# Designing a minibinder against QueH

Target, the bacterial epoxyqueuosine reductase QueH: MDFTLPQNYGLSTPRTKLDVPLGEKHPVLHCCCAPCSTAVLECMIYHGLKPILFFFNPNIHPAKEYEKRRDEWLHLAKLLDLEAVVGDYCVKDWFSCIKGLEDSPERGERCNECFFMRLKVTAEFALSRGIKVFTTTLATSRWKSKTQVDEAGYRAEQRVPGTVYWDTDWRKQGLVGRRYELVKEIGFYNQRYCGCTFSMRSALAQHKATNEEELLRSSLDKEN

Starting design, a 64-residue minibinder: DDDSELAYLMFEEMKKLAEEDGLYDQLIIIAEMTLELAEKGGIKLPDSRKEKLEKTIKEAKKKQ

This is the structural model for those sequences.
């Protein structure tokens, strides 16, 4: 891990207004990876927040992929001088929580339970630190459903009384565009699937189908 | 290729977890998924790895 941040990082953000529940200065931010966190963290820092970062992603397999994503994220947190906590890599608990949902499509019931597990543990961590407010980078991906992530966040809030799920849309007010700029400038590890075994199956199957279409188009172009 | 190695590494990791914690249902699902992904051309599996996956499924079914 050897990337650096732009010198102006945190000094501006396209999202110039941010309403923080309870006026919380130290929200817990669940992070799924470094690329998904970078524009959100810049925005938080610009607005004077000092979040506590929580990496809890037992869905990421195999362990080497988990370690690559975790270590990249830890380096980002170190560069920002932010507290970073790595939750347990409790793979067996994750498989237990999605038992019976292995054949669910992407954005189906498996993802509901996966998001719920991760956000419930995030809420528990927040409470253990005397912090009520938690949020997540989970919905920063365009292929993940913000509705599903928010429903999981509200479930977590209800299951862990005394916490508040901060449901702001971290993709809005220019943050998607800013994320792409930061990812391009910083040069993060290129992730090829969302993280879990079942999402890997879907991604690799889709990649094969896309390549066949691209090969056909390339052949037709050469004939012309 | 990296995708094929990642998929096979996931299977090897699940096999270890099943032996330690009794997750044989999950091991069967992942092993069958890995064979299916190779059949559909998403990854490449040498015959030796296919054979190991098939043997693992057979043995795990006895322990369910």
């Amino acid at each position: 891990m050897d990337f650096t941040l732009p010198q102006n990082y945190g000094l501006s953000t396209p999202r110039t207004k941010l309403d923080v529940p309870l006026g919380e200065k130290h929200p817990v931010l669940h992070c799924c990876c470094a690329p998904c966190s970078t524009a959100v963290l810049e925005c938080m820092i610009y607005h004077g927040l000092k979040p506590i970062l929580f990496f809890f992603n037992p869905n990421i397999h195999p362990a080497k992929e988990y370690e690559k994503r975790r270590d990249e994220w830890l380096h980002l947190a170190k560069l920002l001088d932010l507290e970073a906590v790595v939750g347990d890599y409790c793979v067996k608990d994750w498989f237990s929580c999605i038992k019976g949902l292995e054949d669910s499509p992407e954005r189906g019931e498996r993802c509901n339970e996966c998001f719920f597990m991760r956000l419930k543990v995030t809420a528990e961590f927040a409470l253990s630190r005397g912090i009520k407010v938690f949020t997540t980078t989970l919905a920063t991906s365009r292929w993940k459903s913000k509705t599903q992530v928010d429903e999981a966040g509200y479930r977590a809030e209800q299951r862990v009384p005394g916490t508040v799920y901060w449901d702001t849309d971290w993709r809005k007010q220019g943050l998607v565009g800013r994320r792409y700029e930061l990812v391009k400038e910083i040069g993060f590890y290129n992730q090829r699937y969302c993280g879990c075994t079942f999402s890997m199956r879907s991604a690799l199957a889709q990649h094969k189908a896309t390549n066949e279409e691209e090969l056909l188009r390339s052949s037709l172009d050469k004939e012309n | 290729d990296d995708d094929s190695e990642l998929a096979y590494l996931m299977f090897e990791e699940m096999k270890k977890l099943a032996e330690e914690d009794g997750l044989y249902d999950q091991l069967i699902i992942i092993a069958e998924m890995t064979l299916e992904l190779a059949e559909k051309g998403g990854i490449k599996l040498p015959d030796s790895r296919k054979e190991k996956l098939e043997k693992t499924i057979k043995e795990a079914k006895k322990k369910q």

The binder meets QueH mainly through its first two helices. The site includes target residues H61 to E65, a stretch from V91 to E102 containing F95, and another from R192 to K208 containing T197, M200 and L204.

Each mutant makes one change to the running best, which is initially the starting design. All structures and outcomes here come from computation, and none has been checked by experiment.

## 1. G42L

Binder G42, in a loop, has no steady contact with the target. Does G42L favour or disfavour binding?

It is predicted to favour binding. The leucine lies against target K208, probably giving that lysine's carbon chain a nonpolar partner that glycine cannot supply. This mutant becomes the running best.

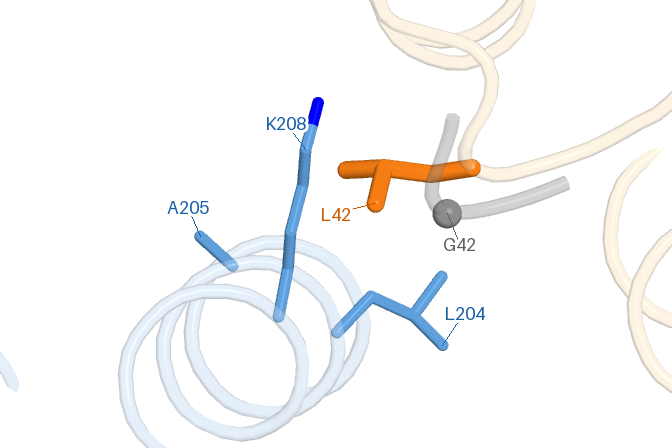
G42L near target L204, A205 and K208, with the old residue in gray, the new one in orange and the target's residues in blue. Here and below, any dashes link polar atoms that lie close in one sampled model; only those that persist from model to model count as bonds in the text.

## 2. Q26K

Q26, in the binder's second helix, rests against target F95. Does Q26K compromise recognition?

Yes, predicted recognition is poorer, and the change is dropped. The lysine still touches F95, while binder L17 loses target V91. A positive charge may be unwelcome near target K99, although the contacts do not establish this.

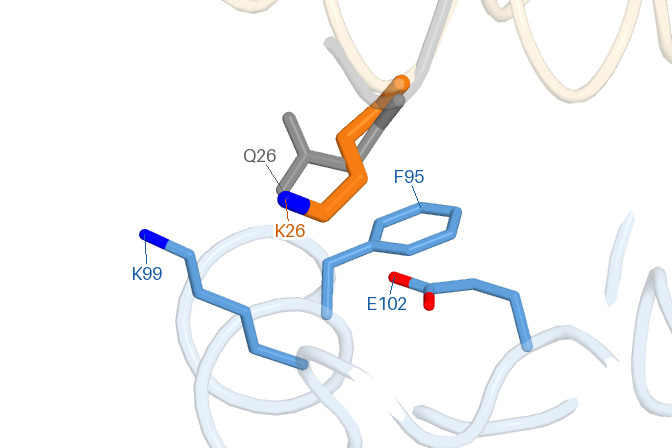
Q26K with target F95, K99 and E102.

## 3. L42V

The binder's new loop leucine, L42, leans on target K208. How does L42V affect recognition?

In the model, recognition looks essentially the same. Valine reaches target L204, A205 and K208, but binder L37 loses R201 and L204. The gains and losses may cancel, and either nonpolar side chain seems to serve here. The running best keeps leucine.

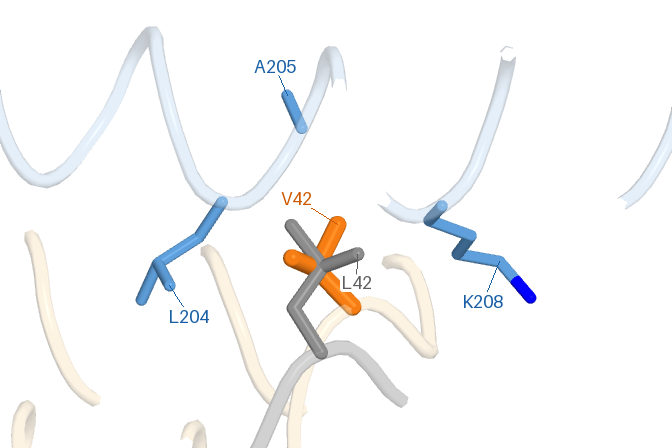
L42V with target L204, A205 and K208.

## 4. L23M

L23, in the loop between the binder's first two helices, touches target K92. Would L23M hurt how the binder sticks?

No, it is predicted to help. Methionine keeps K92 and adds target F95, probably because its longer, flexible chain can reach the ring. Elsewhere, binder D21 gains a salt bridge with K92 and L9 meets target K64, while L37 loses target L204. The running best now carries G42L and L23M.

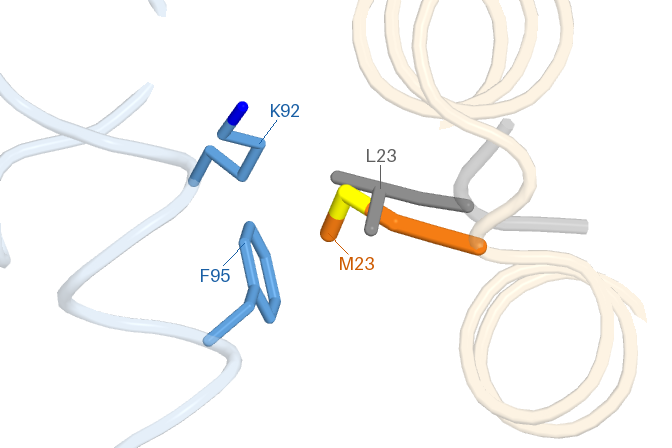
L23M with target K92 and F95.

## 5. D3L

D3, early in the binder's first helix, forms a salt bridge with target R192 and touches L204. Does D3L favour or disfavour binding?

The prediction is that it favours binding. Leucine nestles against target R192, Y193 and L204, and binder D2 takes over the salt bridge, though L9 loses target K64. The likely benefit is added nonpolar contact with the charge pairing preserved. D3L joins the running best.

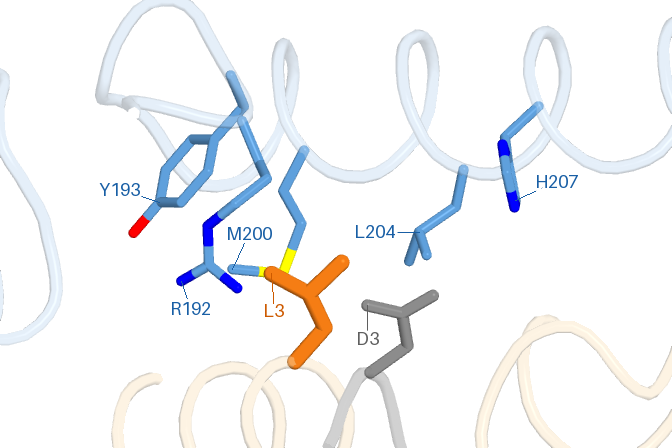
D3L with target R192, Y193, M200, L204 and H207.

## 6. M10E

M10, in the binder's first helix, sits among target H61, P62, Y193, T197 and M200. Does M10E compromise recognition?

Yes, predicted recognition is severely compromised. Glutamate gains a hydrogen bond to T197 and a salt bridge with target R201, but gives up Y193 and M200. Binder M33 also loses T197, and L42 loses target L204. The new polar bonds probably cannot repay the cost of burying a charge and losing nonpolar contact. M10 stays.

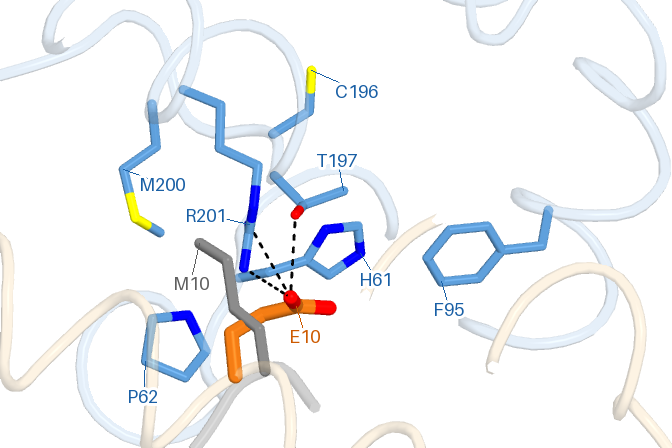
M10E with target H61, P62, T197, M200 and R201.

## 7. I29E

I29, in the binder's second helix, lies against target E102. What does I29E do to recognition?

Recognition suffers greatly in the model. The new glutamate sits close to E102, and binder Q26 loses the hydrogen bonds it makes in the running best to E102 and the backbone of target F95. Repulsion between the like charges probably unsettles this patch. I29 is retained.

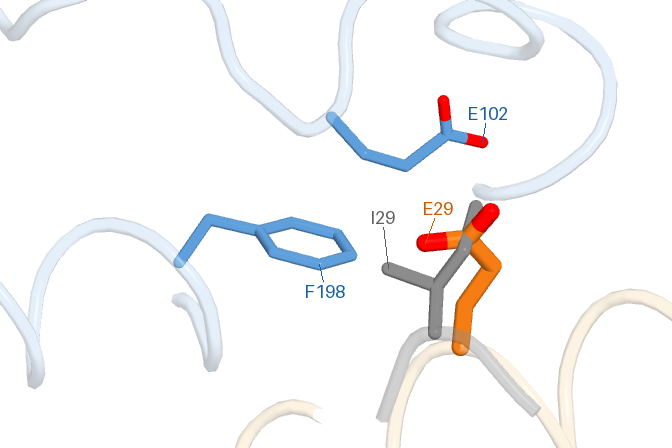
I29E with target E102 and F198.

## 8. M14A

M14, in the binder's first helix, contacts target F95. Would M14A hurt how the binder sticks?

No, the prediction shows no real effect. Alanine has no lasting target contact, but binder L17 now meets F95 and may make up for it. The running best is unchanged.

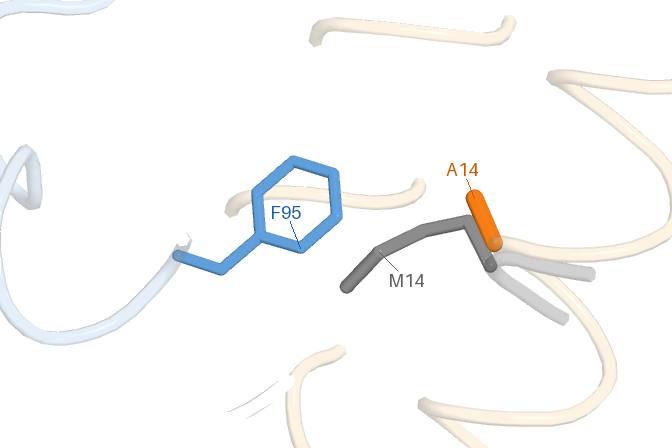
M14A with target F95.

## 9. I30L

I30, in the binder's second helix, rests on target T197 and F198. Does I30L favour or disfavour binding?

It is predicted to do neither. Leucine only grazes those residues, while binder L17 gains target F95 and M23 loses K92. A snug fit at position 30 may be dispensable, at least with a similarly nonpolar replacement. Isoleucine stays.

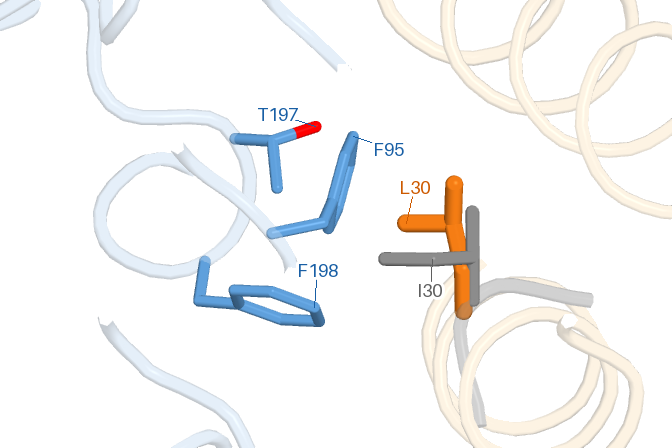
I30L with target F95, T197 and F198.

## 10. M14V

Binder M14 still lies against target F95. Does M14V compromise recognition?

No, modelled recognition is about the same. Valine keeps the F95 contact and binder L17 joins it there, while M23 loses target K92. As with alanine, a smaller nonpolar side chain appears sufficient. The change is not carried forward.

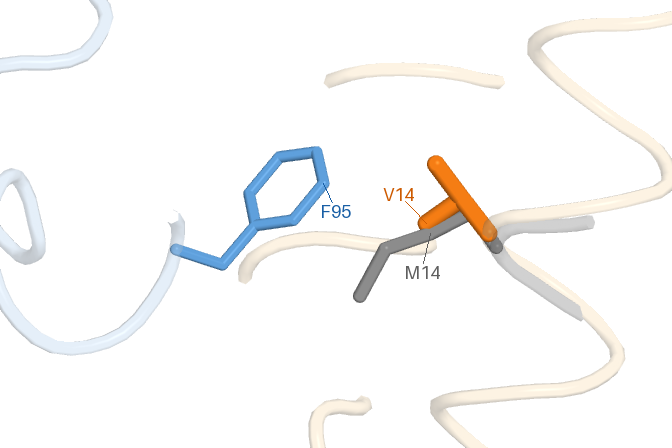
M14V with target F95.

## 11. D21G

D21, at the end of the binder's first helix, touches target K92 and forms a salt bridge with it. How does D21G affect recognition?

Predicted recognition hardly moves. Glycine only brushes K92, and the salt bridge is gone. This pair may contribute little because water competes for charges at the rim of an interface. The running best keeps D21.

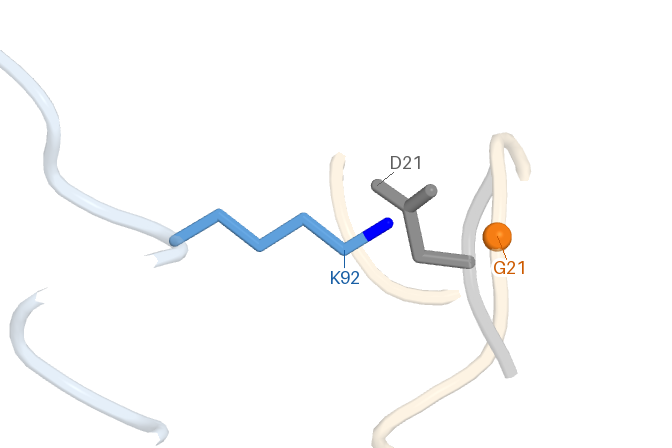
D21G with target K92.

## 12. D2V

D2, at the start of the binder's first helix, forms a salt bridge with target R192. Would D2V hurt how the binder sticks?

No, little effect is expected. Valine makes no steady contact with the target, and binder M23 loses K92. This salt bridge also seems optional, which suggests that the earlier gain from D3L owes more to the leucine's own contacts. D2 stays.

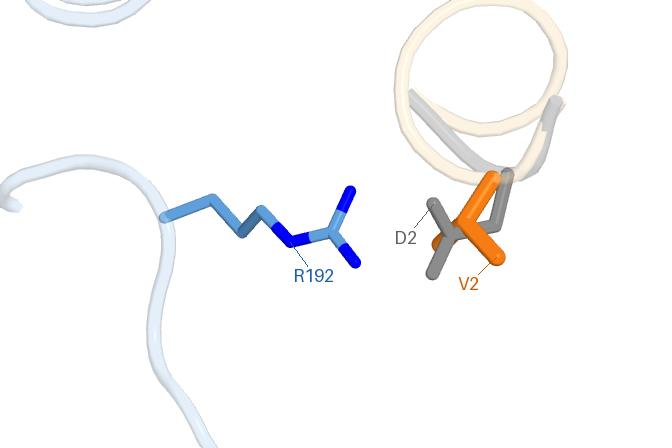
D2V with target R192.

## 13. M14H

Binder M14 contacts target F95 from the first helix. Does M14H favour or disfavour binding?

It is predicted to disfavour binding. Histidine still touches F95, so the contacts alone do not explain the decline. Since alanine and valine are tolerated, a rigid, polar ring may fit poorly in these nonpolar surroundings. The change is dropped.

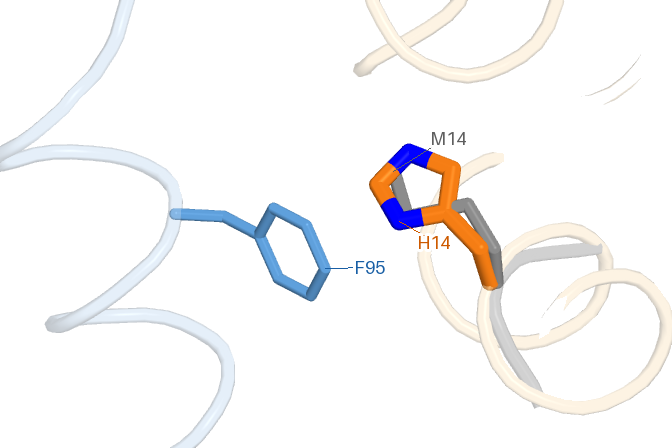
M14H with target F95.

## 14. A7P

A7, in the binder's first helix, makes only glancing contact with target M200. Does A7P compromise recognition?

No, recognition is essentially unaffected in the model. Proline settles against target M200 and L204, binder L3 gains A203, and I29 gains F198. However, binder L9 loses target P62, and Q26 loses its hydrogen bonds. The added contact may offset these losses and proline's usual strain on a helix. Alanine stays.

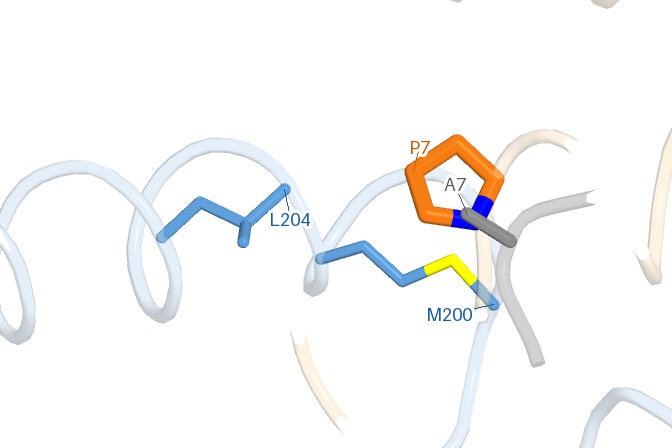
A7P with target M200 and L204.

## 15. E13L

E13, in the binder's first helix, lies against target P62 and A63 and hydrogen-bonds to the A63 backbone. What does E13L do to recognition?

Predicted recognition falls sharply. Leucine only skims target H61, P62, Y89 and V91, and binder M23 loses K92. Glutamate probably anchors the helix by accepting a hydrogen bond from the target backbone, which a leucine side chain cannot do. E13 is retained.

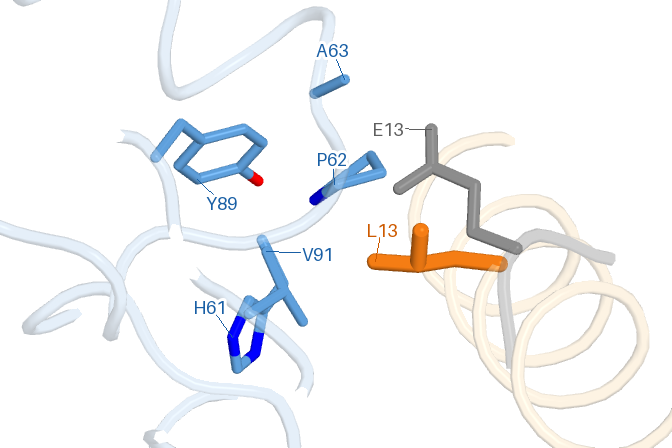
E13L with target H61, P62, A63, Y89 and V91.

## 16. Q26Y

Binder Q26, in the second helix, touches target F95 and hydrogen-bonds to its backbone and to E102. Would Q26Y hurt how the binder sticks?

No, it is predicted to make no real difference. Tyrosine preserves these interactions and adds close contact with target I98 and E102. Given the lysine result, an uncharged side chain that can hydrogen-bond may matter more than extra bulk. Glutamine stays.

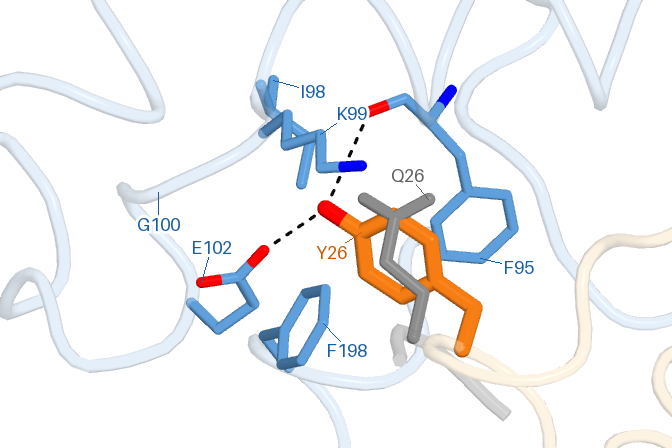
Q26Y with target F95, I98, K99 and E102.

## 17. M33D

M33, in the binder's second helix, spans target T197, F198 and R201. Does M33D favour or disfavour binding?

The model has it disfavouring binding. Aspartate forms a salt bridge with R201 but no longer reaches T197 or F198. As at position 10, pairing with this arginine seems a poor trade for methionine's nonpolar contact. M33 stays.

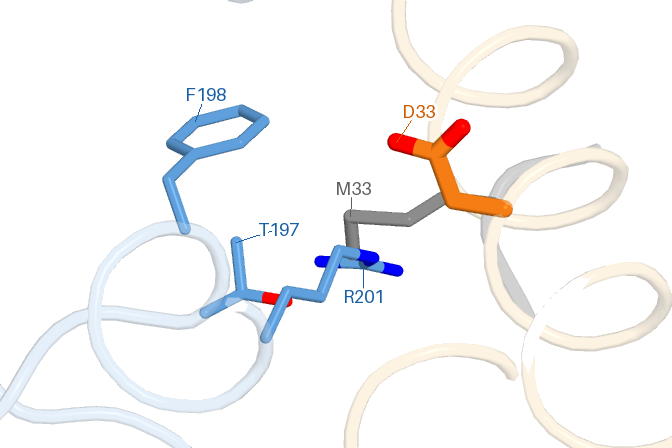
M33D with target T197, F198 and R201.

## 18. L9Y

L9, in the binder's first helix, rests against target P62. Does L9Y compromise recognition?

Yes, predicted recognition is worse. Tyrosine also lies against P62, and the contacts offer no clear reason for the decline. The change is dropped.

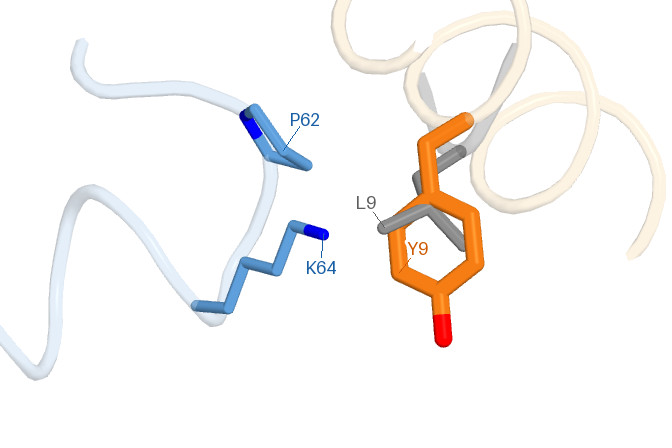
L9Y with target P62 and K64.

## The best design

The best design overall combines G42L, L23M and D3L. It is predicted to bind far better than the starting design, and its interface is modelled with confidence.

Final sequence: DDLSELAYLMFEEMKKLAEEDGMYDQLIIIAEMTLELAEKGLIKLPDSRKEKLEKTIKEAKKKQ

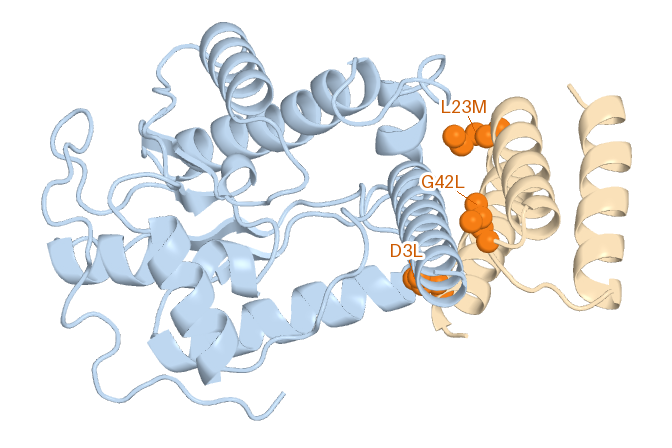
The whole final complex, with the target in pale blue, the binder in pale orange and the side chains that differ from the start as orange spheres.

## What QueH wants from a binder

The predictions favour a nonpolar core, with binder M10 among target H61, P62, Y193, T197 and M200, and binder M33 across T197, F198 and R201. They also favour extending that contact outward: leucine at binder position 3 against target Y193 and L204, leucine or valine at 42 against K208, and methionine at 23 reaching F95.

The polar contact most worth keeping appears to be binder E13's hydrogen bond to the target A63 backbone. Binder position 26 accepts glutamine or tyrosine, both uncharged hydrogen-bonders. Positions 14 and 30 tolerate the nonpolar replacements tried, and the salt bridges from D2 and D21 each look optional.

The predictions argue against acidic side chains at binder positions 10 and 33, even when they pair with target R201, and at 29, beside target E102. They also disfavour leucine at 13, lysine at 26, histidine at 14 and tyrosine at 9.